# Fitting a minibinder to thymidylate kinase

How does a small helical protein cover oily side chains when charged groups and polar backbone lie right beside them? That is the problem posed by this site on thymidylate kinase from Campylobacterota, where a strand, a loop and the final helix form one surface. Burying hydrocarbon is generally favorable, but polar groups that lose their water need new partners.

Target sequence: MYILIEGIDRAGKSTQIEKLKTLFPDALFTKEPGCTPLGNKIRDMVLHTQNPSSLAELFLFLADRAEHIEKVILPNLKKTIISDRGYISGIAYAAIKTELDLPTLRNLNAIAMKNVYPDKIVFLELSENELRKRMDALPLDSIEQRGIEYLMQVQSIMKKVIQSEPIPSLILDASLDEEVIFQTILTFIKE

Starting binder, 91 residues: MKVEELEKRLREIKKEKLEEGKNEDMNKVLTEIFKVVYKLGKDYPEEKKKKIVKIMVNAIYKANRGEGIKTQKDKEEYVDELIEKLKKVFE

The predicted pose of the binder on its target:
Amino acid sequence: MYILIEGIDRAGKSTQIEKLKTLFPDALFTKEPGCTPLGNKIRDMVLHTQNPSSLAELFLFLADRAEHIEKVILPNLKKTIISDRGYISGIAYAAIKTELDLPTLRNLNAIAMKNVYPDKIVFLELSENELRKRMDALPLDSIEQRGIEYLMQVQSIMKKVIQSEPIPSLILDASLDEEVIFQTILTFIKE
Amino acid sequence: MKVEELEKRLREIKKEKLEEGKNEDMNKVLTEIFKVVYKLGKDYPEEKKKKIVKIMVNAIYKANRGEGIKTQKDKEEYVDELIEKLKKVFE
């Protein structure tokens, strides 16, 4: 079973993933970007290139995703696979950074993924107020405010894409107690 | 009694977010309900707490699927049904 865990930075994905690791020691835990030797090189190129072309960055992340699917996901489909980020993140960040529409981004990702989709999606959603609290950014200057607005836009697109997918999804408010979130994810995974 | 407090708090959430022309996002409504239910039910036996979580998982899942709960009227009806399900666990 291929399970995708999505959310913007500070949503609490790491906490939930660590809890899941203790309960599912035989599951394959993976992530995007940078979970293969090639993917690590791609991530390093993006991190060490100042202001890359948005389209070039998109194609690099699609290449990372293609390698991840072929080398990590496909060989392990008989296991439980839990991925920290995947194609939902890929579509959402690219939609803001490029002028490509969602159908185009979906098609590019379908090609990169060889049509290998998650069986279930978990999405941790933050309110703007909760994001501000977690960033320790009150009061905000104009630069910090633009970062929050950007992340809220990314999150809005993630949610919209998830809701349009035929994949079973669980959208949770990240302000819920960590143990409540964990038990809810467990219940959803086991169904 | 906890069941009376539960119903009072959940009907307040419904009124504040879904009545008199209000049409709040169901995930926000369900989040506030879950916070109340978790707090009131935290001292219950594990089997009752598991029932509460299952009821809320189903509600969240249904609210995020297709066309089932979109209109303010549909949201009100669903919350009424949810309140009755939760009351049975708290009885």

Every structure and every shift in binding described here is computed by a model, not measured. Each candidate is made from the best design so far, called the template, and compared with it. All changes are in the binder, and every residue numbered above 100 belongs to the target.

## 1. D25H+I60A

Problem: What happens when a loop aspartate becomes histidine and a helix 3 isoleucine becomes alanine?

Solution: With D25H+I60A, predicted binding is weaker. In the template, Asp25 grazes target Lys159, while Ile60 rests against Leu170 and Leu172. The model cannot place the candidate reliably. Alanine may leave a hydrophobic gap, but the two changes are not separated here.

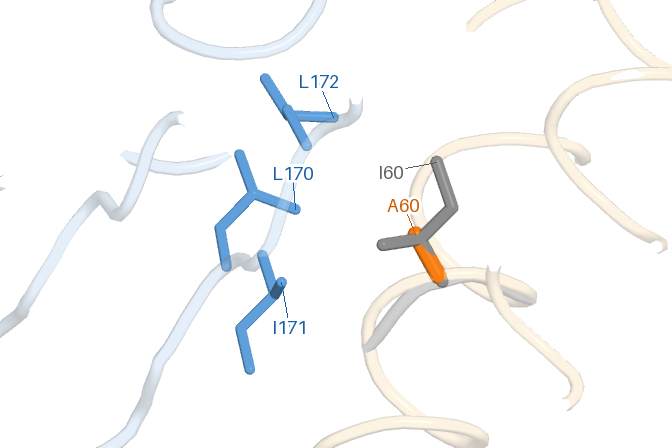
I60A laid onto the earlier pose, with the old side chain gray, the new one orange, and target Leu170, Ile171 and Leu172 blue. Here and below, any dashes link polar atoms that lie close in one sampled model; the discussion ignores those that don't recur across predictions.

## 2. N27H

Problem: Does histidine suit position 27 in helix 2?

Solution: N27H scores below the template. Asn27 only brushes target Glu125 and Ile171. With no dependable pose for the histidine version, the cause is unclear.

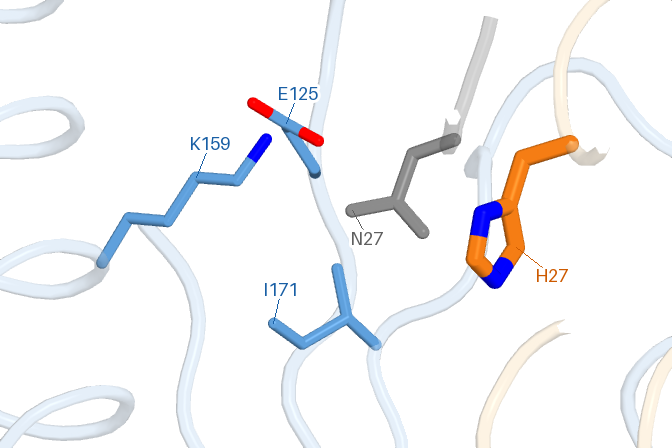
N27H with target Glu125, Lys159 and Ile171.

## 3. N64I

Problem: How does a hydrophobic side chain fare at position 64 in helix 3?

Solution: N64I is predicted to impair binding. Asn64 lies against target Ile171, seemingly a natural partner for isoleucine, yet the candidate's placement is uncertain. The polar amide may offer something hydrocarbon cannot.

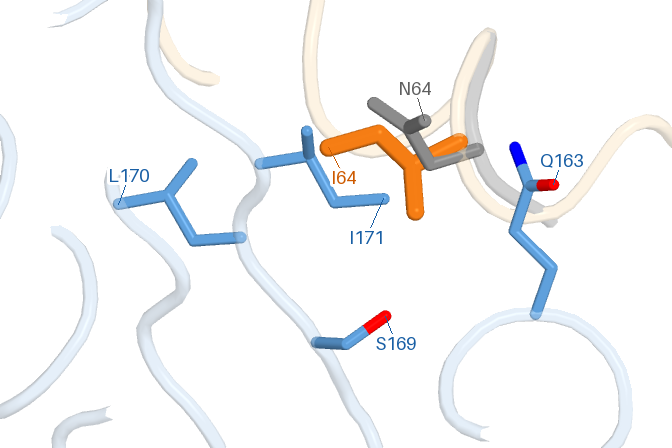
N64I laid onto the earlier pose, near target Ser169, Leu170 and Ile171.

## 4. D25N

Problem: What does neutralizing the loop aspartate do?

Solution: D25N comes out behind in the prediction, with no reliable pose. Asparagine keeps the size of Asp25 but drops its charge, so attraction to target Lys159 may matter despite their marginal contact.

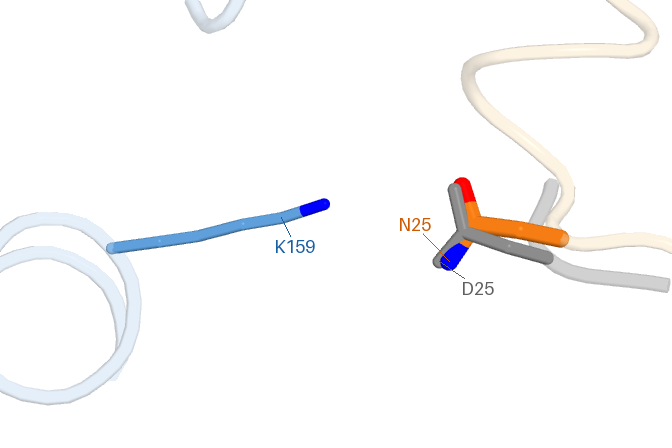
D25N with target Lys159.

## 5. V53L+N64M

Problem: How do two longer side chains on helix 3 compare?

Solution: V53L+N64M is less likely to bind, by the model. Val53 originally meets target Gln183, and Asn64 meets Ile171. No trustworthy arrangement emerges, and either added bulk or the missing amide could be responsible.

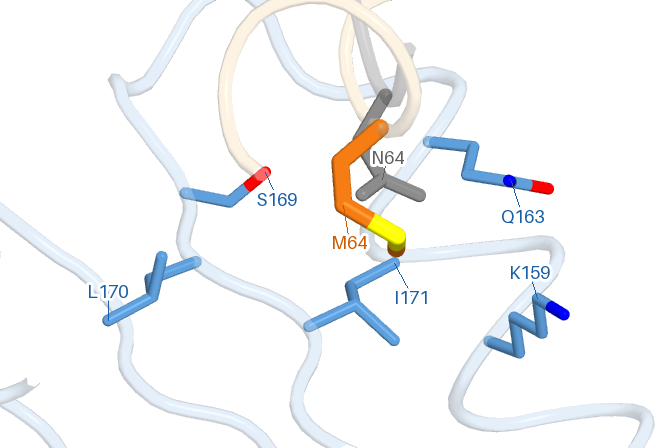
N64M laid onto the earlier pose, near target Gln163, Leu170 and Ile171.

## 6. N27Y

Problem: What about tyrosine at position 27?

Solution: N27Y weakens predicted binding, and the docking is uncertain. Like histidine, tyrosine puts a ring where a small amide skims target Glu125 and Ile171, which may suit this spot poorly.

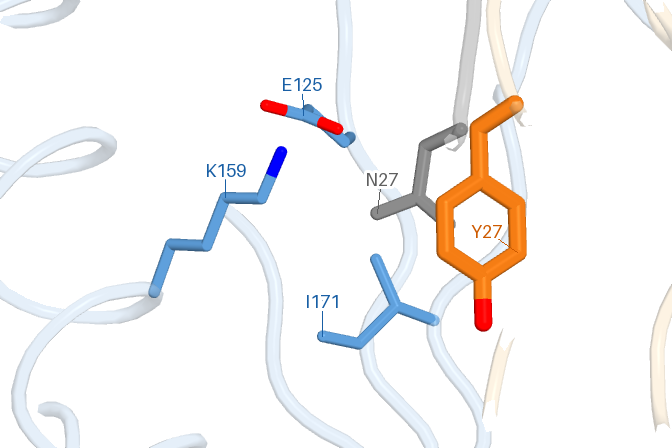
N27Y with target Glu125, Lys159 and Ile171.

## 7. I60Q+N64L

Problem: Can positions 60 and 64 trade their oily and polar characters?

Solution: I60Q+N64L scores below the template. Ile60 and Asn64 cover the target strand from Leu170 to Leu172, whereas their replacements cannot be placed with confidence. The order of oily and polar groups probably matters.

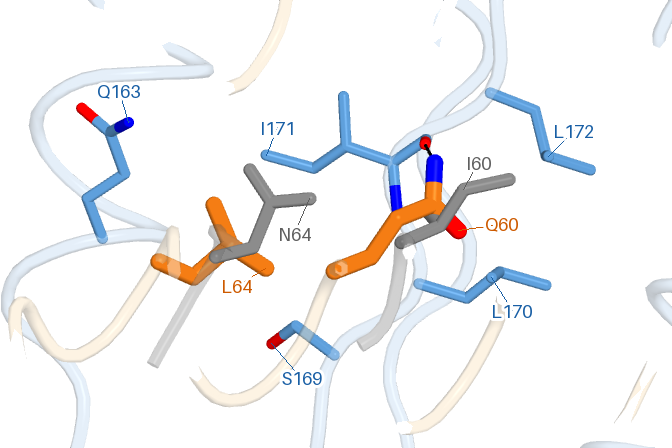
I60Q+N64L with target Leu170, Ile171 and Leu172.

## 8. V53A+K54I

Problem: What follows from alanine and isoleucine at neighboring helix 3 positions?

Solution: The prediction puts V53A+K54I behind. Val53 touches target Gln183, while Lys54 has no consistent target partner. Without a credible pose, lost packing cannot be distinguished from an effect on the binder's own helix.

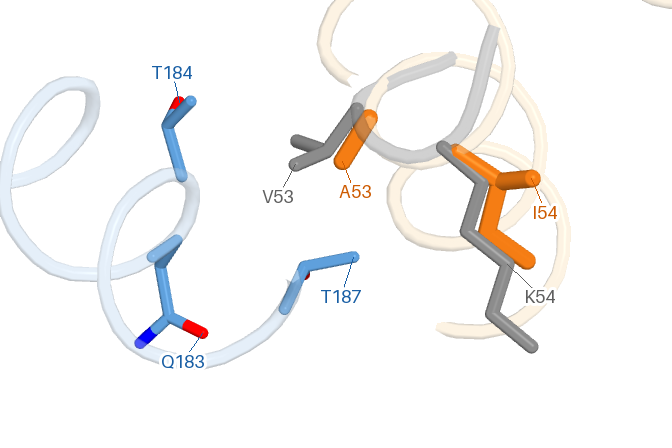
V53A+K54I laid onto the earlier pose, near target Gln183, Thr184 and Thr187.

## 9. N27T+I60H

Problem: Do threonine and histidine suit the face opposite the target strand?

Solution: Predicted binding is weaker for N27T+I60H, whose position on the target is unresolved. Histidine may match target Leu170 and Leu172 less well than oily Ile60 does, though replacing Asn27 could also contribute.

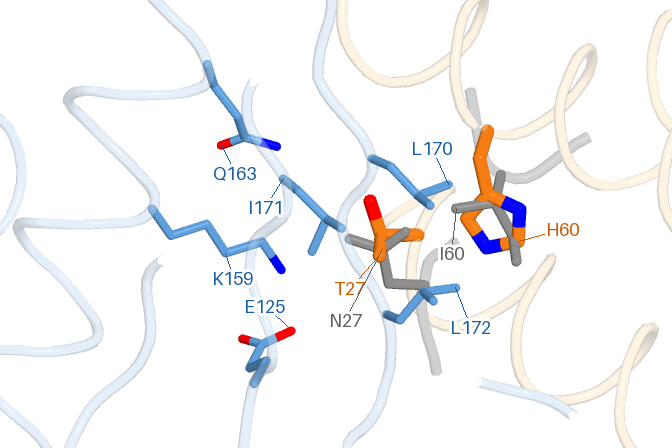
N27T+I60H with target Glu125, Leu170, Ile171 and Leu172.

## 10. K17Y

Problem: What does tyrosine do in place of a helix 1 lysine?

Solution: K17Y is predicted to improve binding and becomes the template. Neither side chain makes steady contact with the target, and elsewhere binder Val53 leaves Gln183. The contacts do not explain the gain.

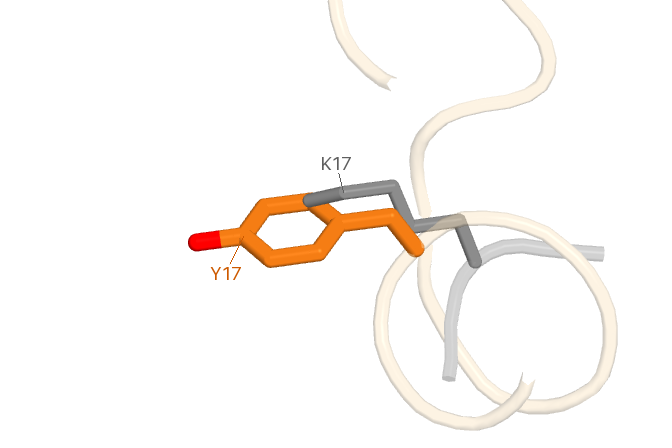
K17Y, with no target residue close enough to draw.

## 11. V53H+N64D

Problem: How does helix 3 respond to a histidine and an aspartate?

Solution: V53H+N64D scores far below the template. Val53 now sits against target Val180, while Asn64 touches Leu170 and hydrogen-bonds to the Ile171 backbone. The candidate has no convincing pose. Histidine may crowd an oily contact, and aspartate lacks the amide's hydrogen-bond donor.

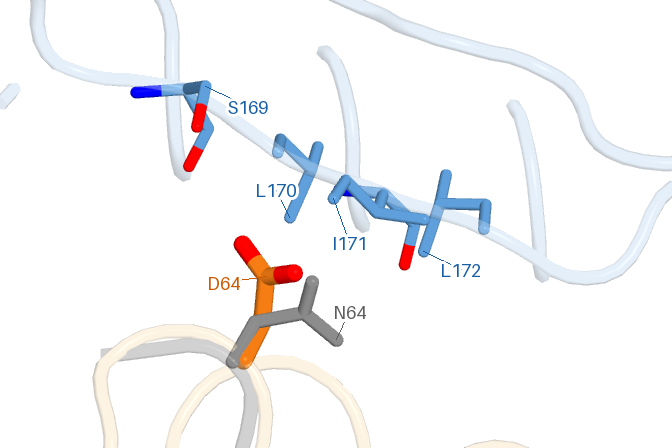
N64D laid onto the earlier pose, near target Ser169 through Leu172.

## 12. N64L

Problem: Can leucine, similar in size, stand in for Asn64?

Solution: N64L makes predicted binding far weaker and leaves the placement uncertain. Leucine's side chain cannot hydrogen-bond to the backbone of target Ile171. Isoleucine, methionine and aspartate also lack a side-chain donor, so a need for one would fit every variant at this position.

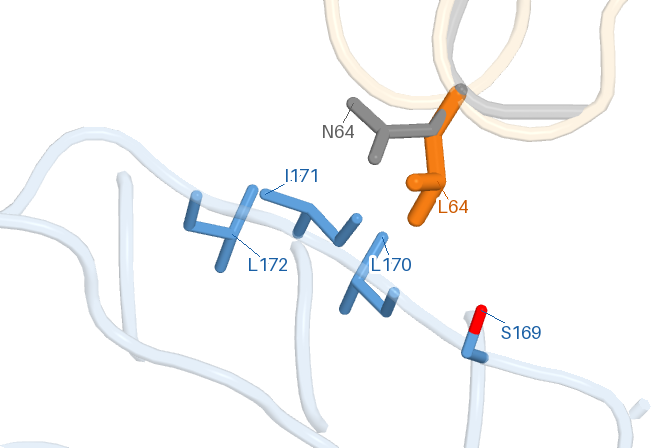
N64L laid onto the earlier pose, near target Ser169 through Leu172.

## 13. F34R

Problem: Does arginine suit position 34 in helix 2, near a target aspartate?

Solution: By the model, F34R is far less likely to bind. Phe34 spreads across target Leu176, Asp177 and Val180, and the arginine version finds no reliable fit. Any attraction to Asp177 apparently cannot replace a ring covering hydrophobic neighbors.

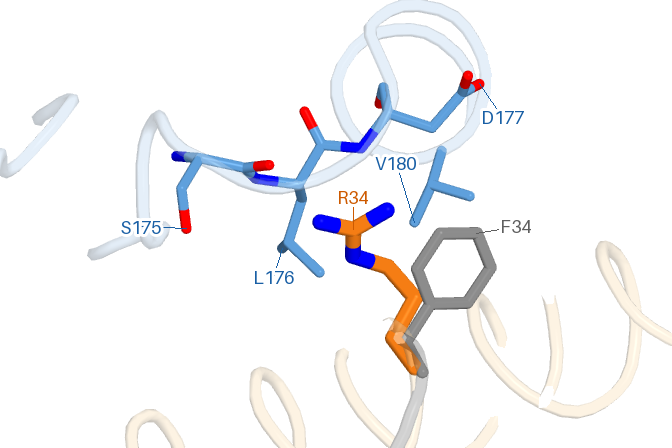
F34R laid onto the earlier pose, near target Leu176, Asp177 and Val180.

## 14. K51E+Y78H

Problem: What comes of reversing a helix 3 charge and putting histidine in helix 4?

Solution: K51E+Y78H comes out far ahead in the prediction, and both changes join K17Y in the template. Neither position steadily touches the target before or after, but the binder shifts. Phe34 gains contact with target Thr184, Tyr38 with Val180, and Val53 with Gln183, while Tyr61 leaves Thr187 and Asn64 leaves Leu170. The benefit seems indirect, and neither change can be credited alone.

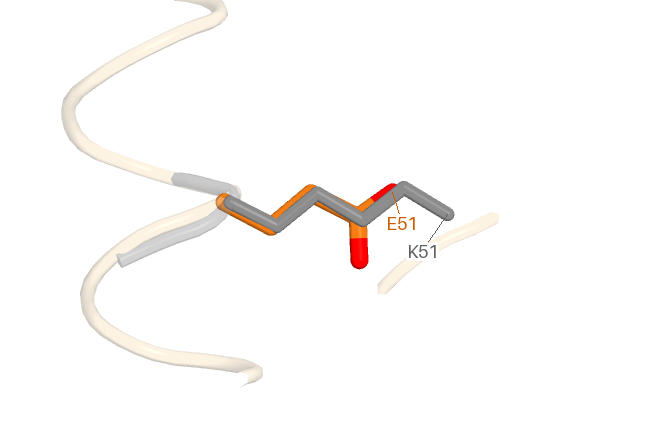
K51E, with the old binder laid onto the new pose and no target residue close enough to draw.

## 15. R65E

Problem: What does a charge reversal do at position 65 in helix 3?

Solution: R65E scores below the template. Arg65 lightly touches target Pro166 and Ile167, whereas glutamate has no lasting contact. Binder Asn27 and Asn64 both lose their hydrogen bonds to the Ile171 backbone, suggesting that the change unsettles the fit along the strand.

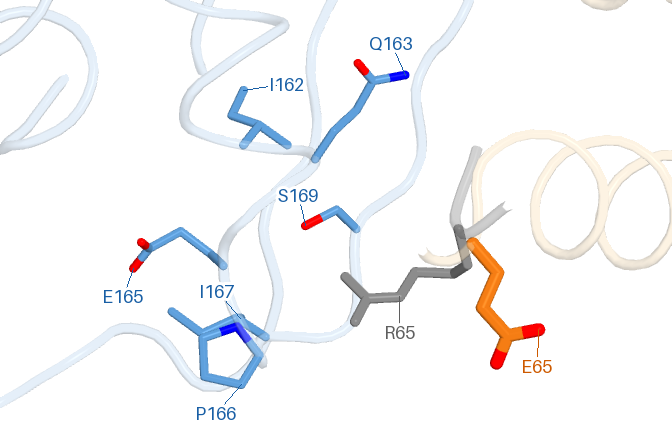
R65E with target Glu165, Pro166 and Ile167.

## 16. Y38K

Problem: Can lysine replace the tyrosine at position 38 in helix 2?

Solution: Predicted binding is stronger with Y38K, which is carried forward. Tyr38 leans on target Val180, whereas Lys38 lies along Asp177 and forms a salt bridge, a plausible source of the gain.

The pose shifts too. Binder Thr31 gains a hydrogen bond to Asp173, Phe34 trades Thr184 for Asp177, and Val53 reaches Val180. The salt bridge from Asp25 to Lys159 and the hydrogen bond from Lys35 to Ser175 are lost.

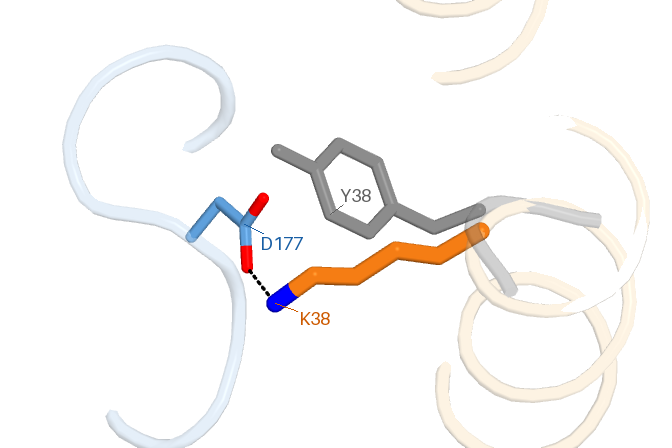
Y38K beside target Asp177, with the old binder laid onto the new pose.

## 17. F34H+R65E

Problem: How do histidine at 34 and glutamate at 65 fare in this pose?

Solution: F34H+R65E is predicted to impair binding greatly. His34 keeps target Leu176 and Asp177 but loses Val180. In the template, Arg65 now rests on Pro168 and Phe188, hydrogen-bonds to the Ser169 backbone and forms a salt bridge with Glu191. Glutamate gives up all of this and brings a like charge near Glu191.

Binder Lys38 also loses its packing against Asp177, and Asn64 its bond to Ile171. Both changes plausibly contribute.

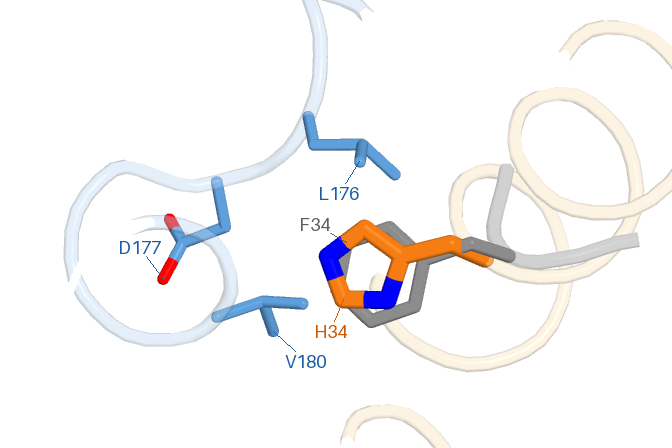
F34H with target Leu176, Asp177 and Val180.

## What this target wants

The best design is candidate 16, carrying K17Y+Y38K+K51E+Y78H. It scores far above the start, and its interface is predicted with confidence.

Final sequence: MKVEELEKRLREIKKEYLEEGKNEDMNKVLTEIFKVVKKLGKDYPEEKKKEIVKIMVNAIYKANRGEGIKTQKDKEEHVDELIEKLKKVFE

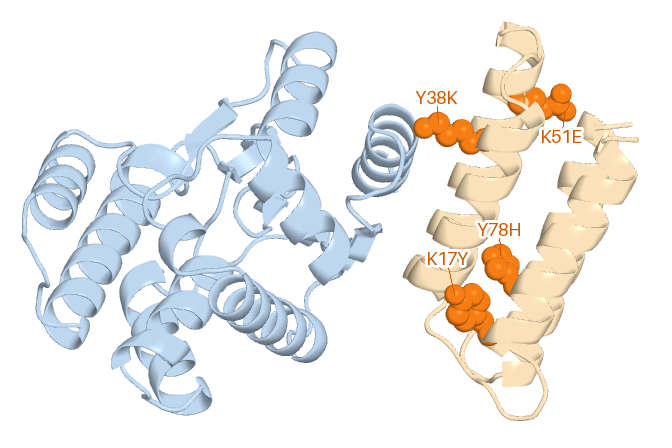
The final complex, with the target pale blue, the binder pale orange and side chains that differ from the start as orange spheres.

The predictions favor a hydrophobic center on binder helices 2 and 3. Phe34, Val53, Val57 and Ile60 together cover target Leu176 and Val180, while Tyr61 lies against Thr184, Thr187 and Phe188. Around that center, they favor positive side chains facing target acids: Lys38 at Asp177 and Arg65 at Glu191. Small polar residues complete the modelled fit, with Asn27 and Asn64 bonding to the Ile171 backbone and Thr31 to Asp173. Positions 31, 57 and 61 are never varied, so their roles rest on contacts alone.

The predictions disfavor replacing either asparagine, putting arginine at 34 or putting glutamate at 65. Smaller or more polar residues at 60 and replacements at 53 also fall behind, though only paired changes test them. Positions away from the interface deserve attention as well, since changes there can improve predicted binding without touching the target.